Q: The target is an O-methyltransferase: MLKTEQLSLARQMDLVFKELQEELSGLSSGTVFVQIRNNVIGKFGIRHNPLSGRSGTFTDKGEGLTAGQLSSFRLMALESLKFKRRWTHGEISYEFAVRQDIVMVDAVMESNYNMANLMIRYPRNTQAETDHYCG

The starting minibinder is: STLYFKKKTSMRQALLIAMIYIFDNEVESTTIDVGGERFRVSLDLIDDLLNNDDEDSFYELLKKANQ

The predicted pose of the binder on its target:
Amino acid sequence: MLKTEQLSLARQMDLVFKELQEELSGLSSGTVFVQIRNNVIGKFGIRHNPLSGRSGTFTDKGEGLTAGQLSSFRLMALESLKFKRRWTHGEISYEFAVRQDIVMVDAVMESNYNMANLMIRYPRNTQAETDHYCG
Amino acid sequence: STLYFKKKTSMRQALLIAMIYIFDNEVESTTIDVGGERFRVSLDLIDDLLNNDDEDSFYELLKKANQ
Repeated sequence: MLKTEQLSLARQMDLVFKELQEELSGLSSGTVFVQIRNNVIGKFGIRHNPLSGRSGTFTDKGEGLTAGQLSSFRLMALESLKFKRRWTHGEISYEFAVRQDIVMVDAVMESNYNMANLMIRYPRNTQAETDHYCG
Repeated sequence: STLYFKKKTSMRQALLIAMIYIFDNEVESTTIDVGGERFRVSLDLIDDLLNNDDEDSFYELLKKANQ
């Protein structure tokens, strides 16, 4: 097994949740996202759910995640990484909401690819030059 | 302090829970007991294992690291 200097994605994700835990304790729903490039989390944060206004007021927020709910969310996020272990570029979004004292989490994975890299493999003009050398 | 897991618990899950424990308690390592077999793990060892895409090898690698 070749040792690397890079923290595992799981450890990086755990650091994300540790950083966000105080803010999450004030939210009962929303989305935690991480943007990944070459198995390194760069940008991360919370996409807050829309505030709903009606008749001149906005709805008050409910209670935030309990410590137990946060622990459950944290573990679910770590477990989700088994479904895609190697990332060149992409984002994972964890849509969460509390229902009946249980935090429910939907993990949404977006993998991004670059058409420019594809065009390098299928060049129109460069392919004509390579035909000069046969055998 | 030893973290106890049932035989059905995957090694990956046991390692993730151990990582959380080590991090939260600011210790250098912990012992996991999976179905009666014990392994000492650290954050560095867990990182090395999780960076390896071959979960089927985790048991043998843990045994090797604990020799």

A: All structures and binding effects discussed here are computed, not measured.

Q: Binder R12, in helix 1, forms a salt bridge with target E79 and touches K82, close to the like-charged R85. Would R to K at position 12 be a gain or a loss for binding?

A: A large predicted loss, with no reliable pose. Lysine keeps the charge, so arginine's reach or shape probably matters.

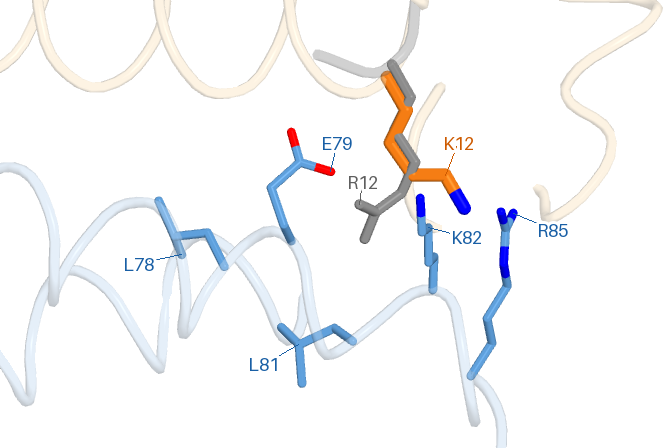
R to K at position 12, with the old side chain gray, the new one orange, and target residues including E79, K82 and R85 blue. Each close-up shows one of several predicted models, with close polar atoms joined by dashes; the text follows the consensus of the predictions, so the two can differ.

Q: Binder L43, in helix 2, rests against target R11. Is L to Y at position 43 a favourable change?

A: No, it is predicted to be unfavourable. The binder's placement becomes uncertain; perhaps the rigid ring fits poorly against R11.

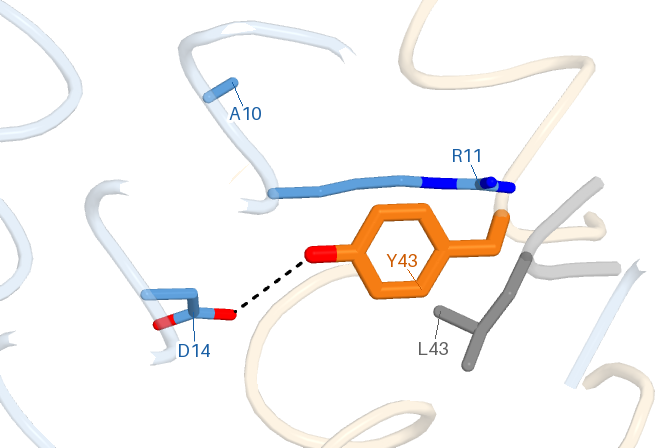
L to Y at position 43, with target A10, R11 and D14.

Q: Binder F23, in helix 1, touches target L15 and K18. With F to Y at position 23, does the variant hold on as well?

A: No, it is expected to hold less well. Tyrosine keeps those contacts, reaches target D14 and hydrogen-bonds to R11, while binder N51 loses its bond to target T4. Accommodating the hydroxyl may cost more than it returns.

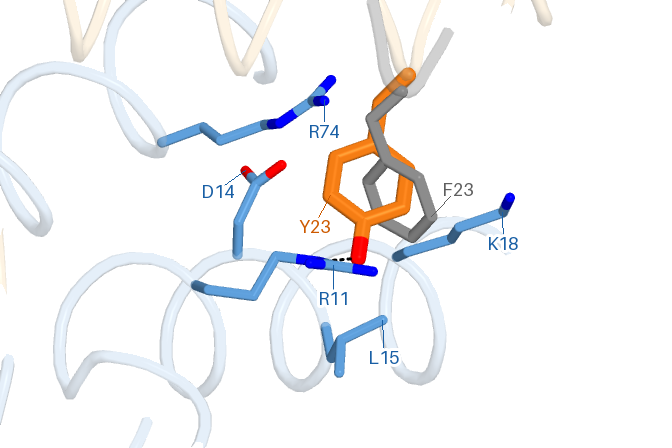
F to Y at position 23, with target R11, D14, L15 and K18.

Q: Is R to E at position 12, replacing the partner of target E79, likely to make the binder stickier?

A: No, it is predicted to be far less sticky, and no clear pose emerges. Glutamate may repel E79, though lysine's result suggests charge is only part of it.

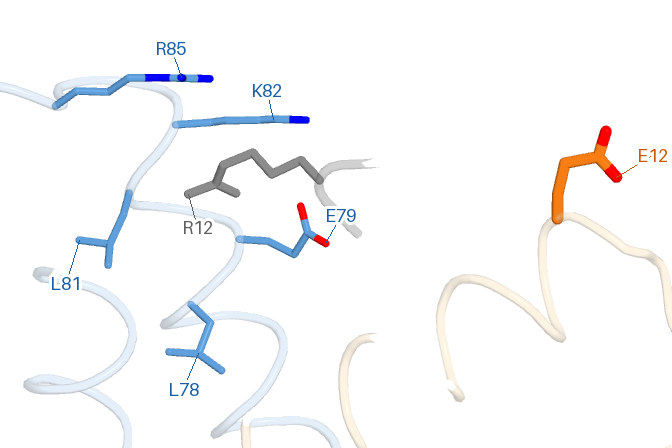
R to E at position 12, with target E79, K82 and R85.

Q: Binder D47, in helix 2, touches target L7, hydrogen-bonds to the side chain and backbone of S8, and pairs with R11. Is D to E at position 47 a gain or a loss?

A: A predicted loss, with the new contacts unresolved. The extra carbon probably pushes the carboxylate out of alignment with its partners.

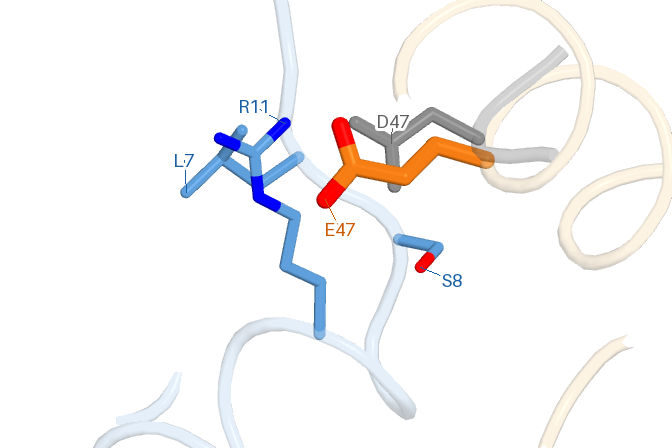
D to E at position 47, with target L7, S8 and R11.

Q: Is L to E at position 43 favourable, given that leucine touches the target's positive R11?

A: No, the prediction is unfavourable, with no dependable pose to show a salt bridge. The hydrocarbon stretch of R11 may prefer a nonpolar neighbour.

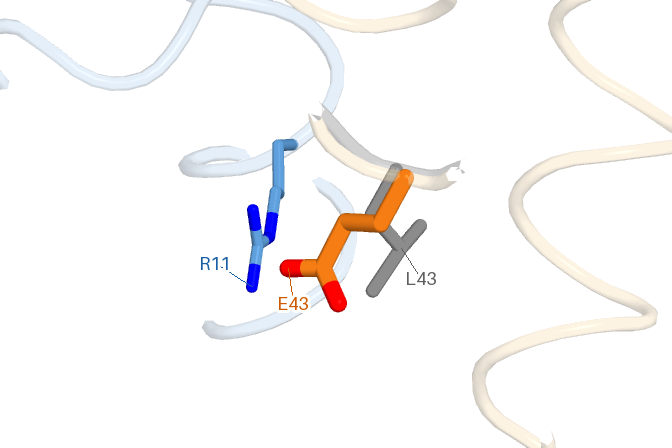
L to E at position 43, with target R11.

Q: With L to V at position 43, at that same contact with target R11, does the binder hold on as well?

A: No, its modelled hold is far weaker and its position unclear. Valine may be too short or branch too near the backbone.

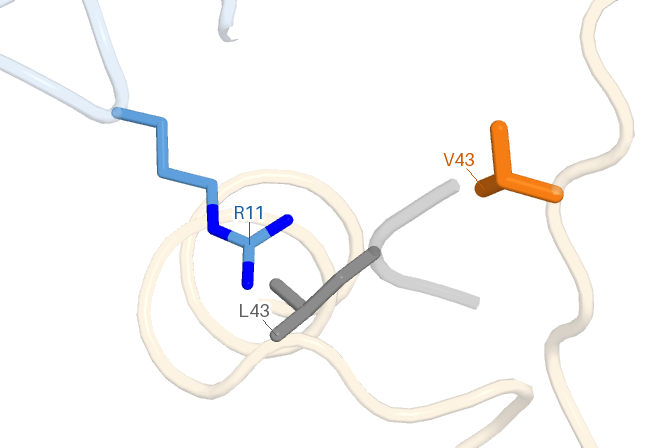
L to V at position 43, with target R11.

Q: Is L to I at position 43, an equal-sized replacement beside target R11, likely to be stickier?

A: No, far less sticky by prediction, again without a settled pose. Isoleucine and valine both branch at the beta carbon, which may disfavour the helix or spoil the packing.

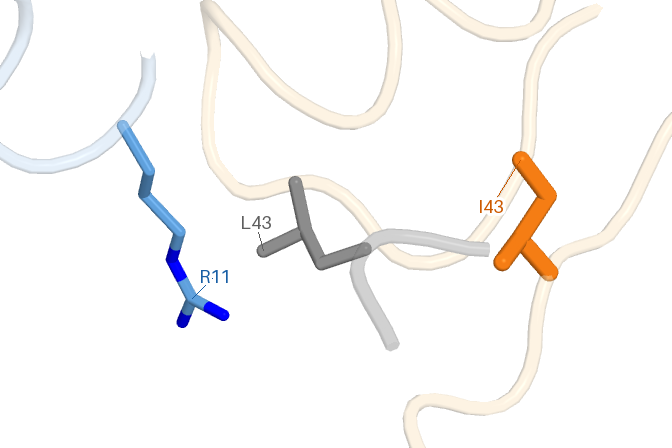
L to I at position 43, with target R11.

Q: Binder N51, in helix 2, touches target S8 and hydrogen-bonds to T4 and the Q6 backbone. Would N to D at position 51 be a gain or a loss?

A: A large computed loss, and the binder cannot be placed reliably. Aspartate adds charge and removes a hydrogen-bond donor, so the neutral amide may be important.

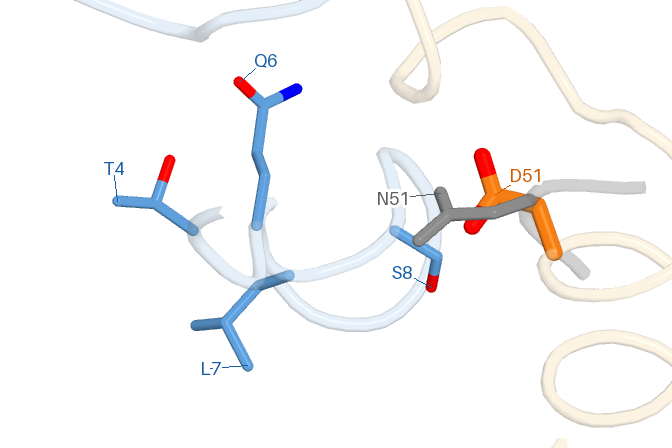
N to D at position 51, with target T4, Q6 and S8.

Q: Binder D53, in a loop, lies against target R85 and R86. Is D to Y at position 53 favourable?

A: No, it is modelled as unfavourable in this design. The pose is too uncertain for contacts to explain why.

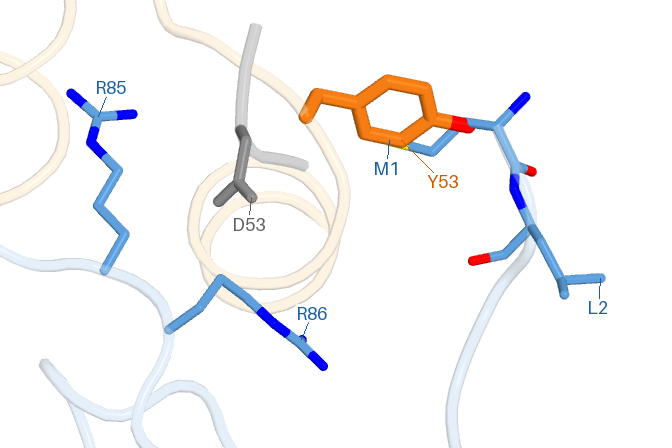
D to Y at position 53, with target M1, L2, R85 and R86.

Q: Binder I20, in helix 1, contacts target R74 and L78. Does I to M at position 20 preserve the hold?

A: Yes, and the predicted hold is better, making this variant the running best. Methionine keeps those contacts and adds target L75 and a backbone hydrogen bond with R74, although binder N51 loses its bond to target T4. The longer, flexible chain probably fills this patch better.

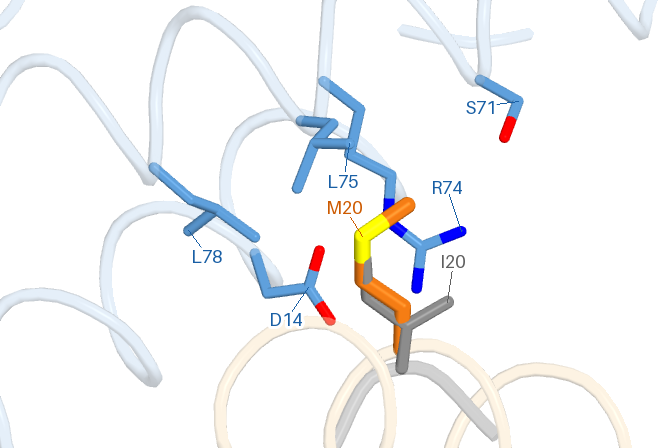
I to M at position 20, with target R74, L75 and L78.

Q: In the new running best, binder D53 forms salt bridges with target R85 and R86. Is D to Y at position 53 likely to be stickier here?

A: No, predicted binding is about unchanged. A backbone hydrogen bond with R85 replaces the bridges. Binder R12 gains a bond to the target L78 backbone, while binder M20 loses its bond and E55 its packing against target R85. These changes may offset one another.

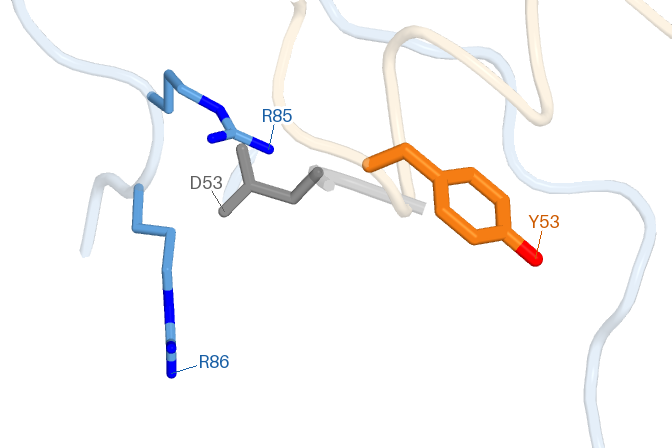
D to Y at position 53, with target R85 and R86.

Q: Binder L43 still touches target R11. Would L to M at position 43 be a gain or a loss?

A: Neither, by prediction, so leucine stays. Methionine keeps the contact, though binder M20 loses its backbone bond. Like leucine, it is nonpolar and unbranched at the beta carbon, which may explain the tolerance.

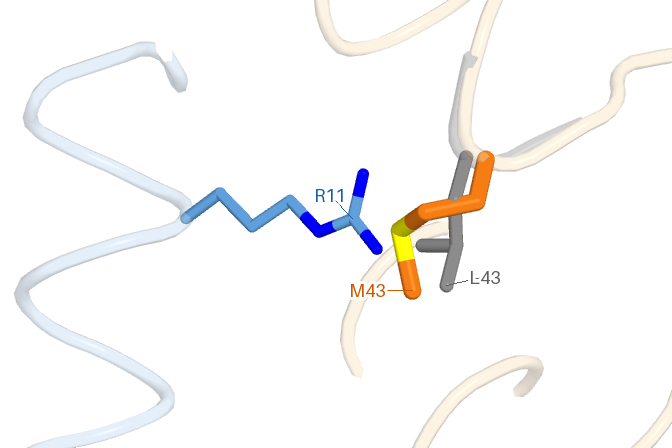
L to M at position 43, with target R11.

Q: Binder Q13, in helix 1, hydrogen-bonds to target E79. Is Q to E at position 13 favourable?

A: It is computed to be neutral, and glutamine stays. The bond gives way to neighbouring negative charges; the contacts do not explain why that costs so little.

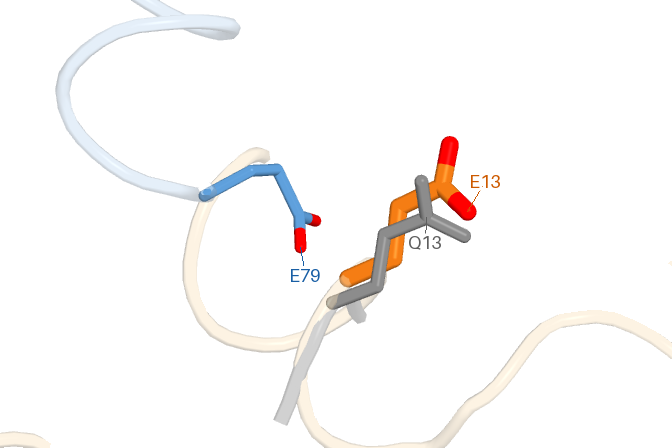
Q to E at position 13, with target E79.

Q: Binder N51 still touches target S8 and bonds to the Q6 backbone. With N to H at position 51, does the variant hold on as well?

A: No, it is predicted to hold far less well. The binder shifts, bringing H51 against target R85, and binder Q13 loses its bond to target E79. The ring may not fit where the small amide sits.

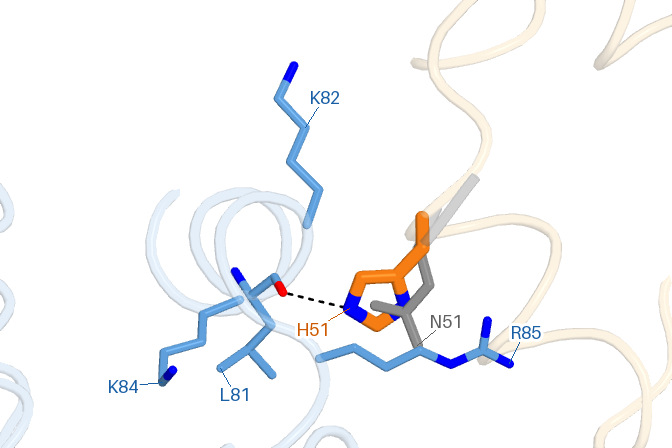
N to H at position 51, with target L81, K82, K84 and R85.

Q: Binder L16, in helix 1, sits against target L78 and E79. Is L to R at position 16 likely to be stickier?

A: No, it is expected to be far less sticky, with no trustworthy pose. Burying a charge against L78 probably outweighs any attraction to E79.

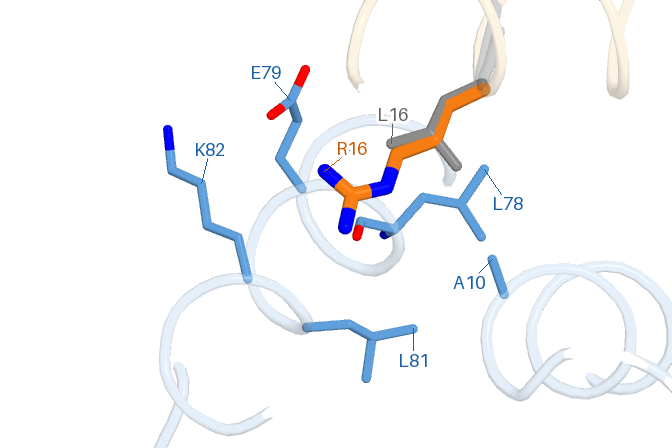
L to R at position 16, with target L78, E79 and K82.

Q: Binder F23 now touches target D14, L15 and K18. Would F to M at position 23 be a gain or a loss?

A: A predicted gain, and the mutation joins the running best. Methionine keeps D14 and L15 but leaves K18. Binder D44 gains a salt bridge with target R11, and binder D47 packing against target S8. A slimmer, flexible side chain may let helix 2 settle better.

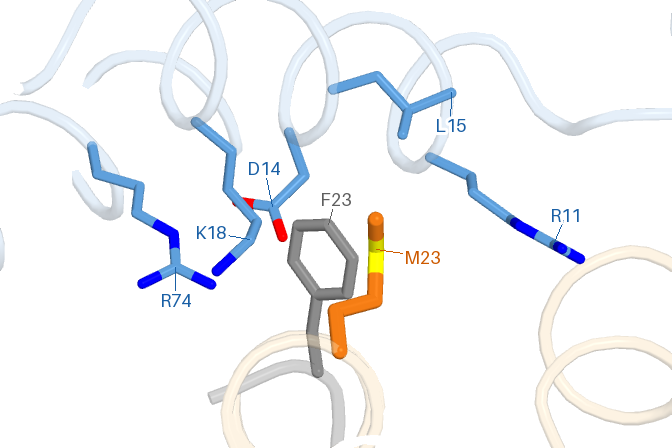
F to M at position 23, with target R11, D14, L15 and K18.

Q: Binder L62, in helix 3, has no consistent contact with the target. Is L to I at position 62 favourable?

A: It is predicted to be neutral, so leucine stays. Isoleucine also lacks a lasting contact, which probably explains this. Binder D53 gains a salt bridge with target R85, while binder D44 loses its bridge to target R11.

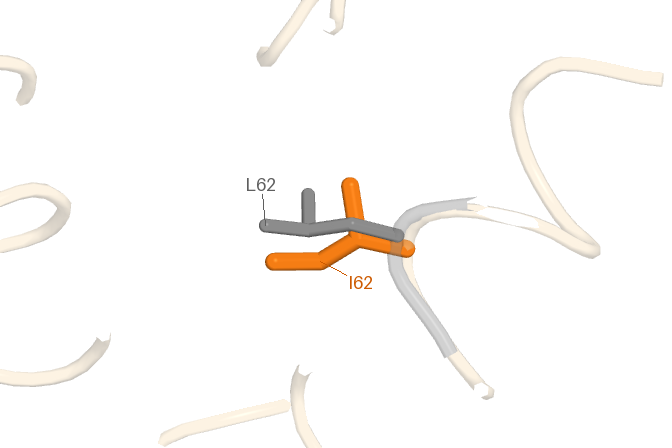
L to I at position 62, with no target residue close enough to draw.

Q: Which design is best overall?

A: The one with I to M at position 20 and F to M at position 23, predicted to bind far better than the start, with a confidently modelled interface: STLYFKKKTSMRQALLIAMMYIMDNEVESTTIDVGGERFRVSLDLIDDLLNNDDEDSFYELLKKANQ

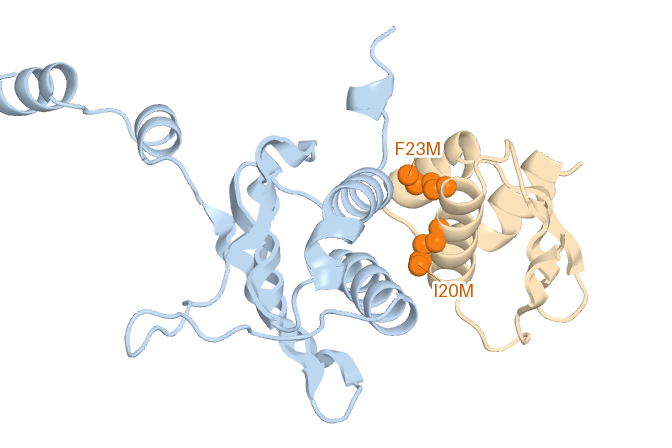
The final complex, with the target pale blue, the binder pale orange and the mutated side chains as orange spheres.

Q: What does this target want from a binder?

A: The predictions favour a nonpolar face on helix 1, with L16, M19, M20 and M23 covering the patch around target L15, L75 and L78. Flexible methionine is preferred at positions 20 and 23, and leucine or methionine at 43, against target R11.

Around that patch, acidic binder residues meet target arginines: D24 with R74, D44 and D47 with R11, D53 with R86, and E55 with R85. The predictions favour keeping binder R12, D47 and N51, where even similar replacements do worse, although the final model lacks the original R12 salt bridge and N51 hydrogen bonds. They disfavour arginine at 16, tyrosine at 23, and tyrosine, glutamate or beta branching at 43.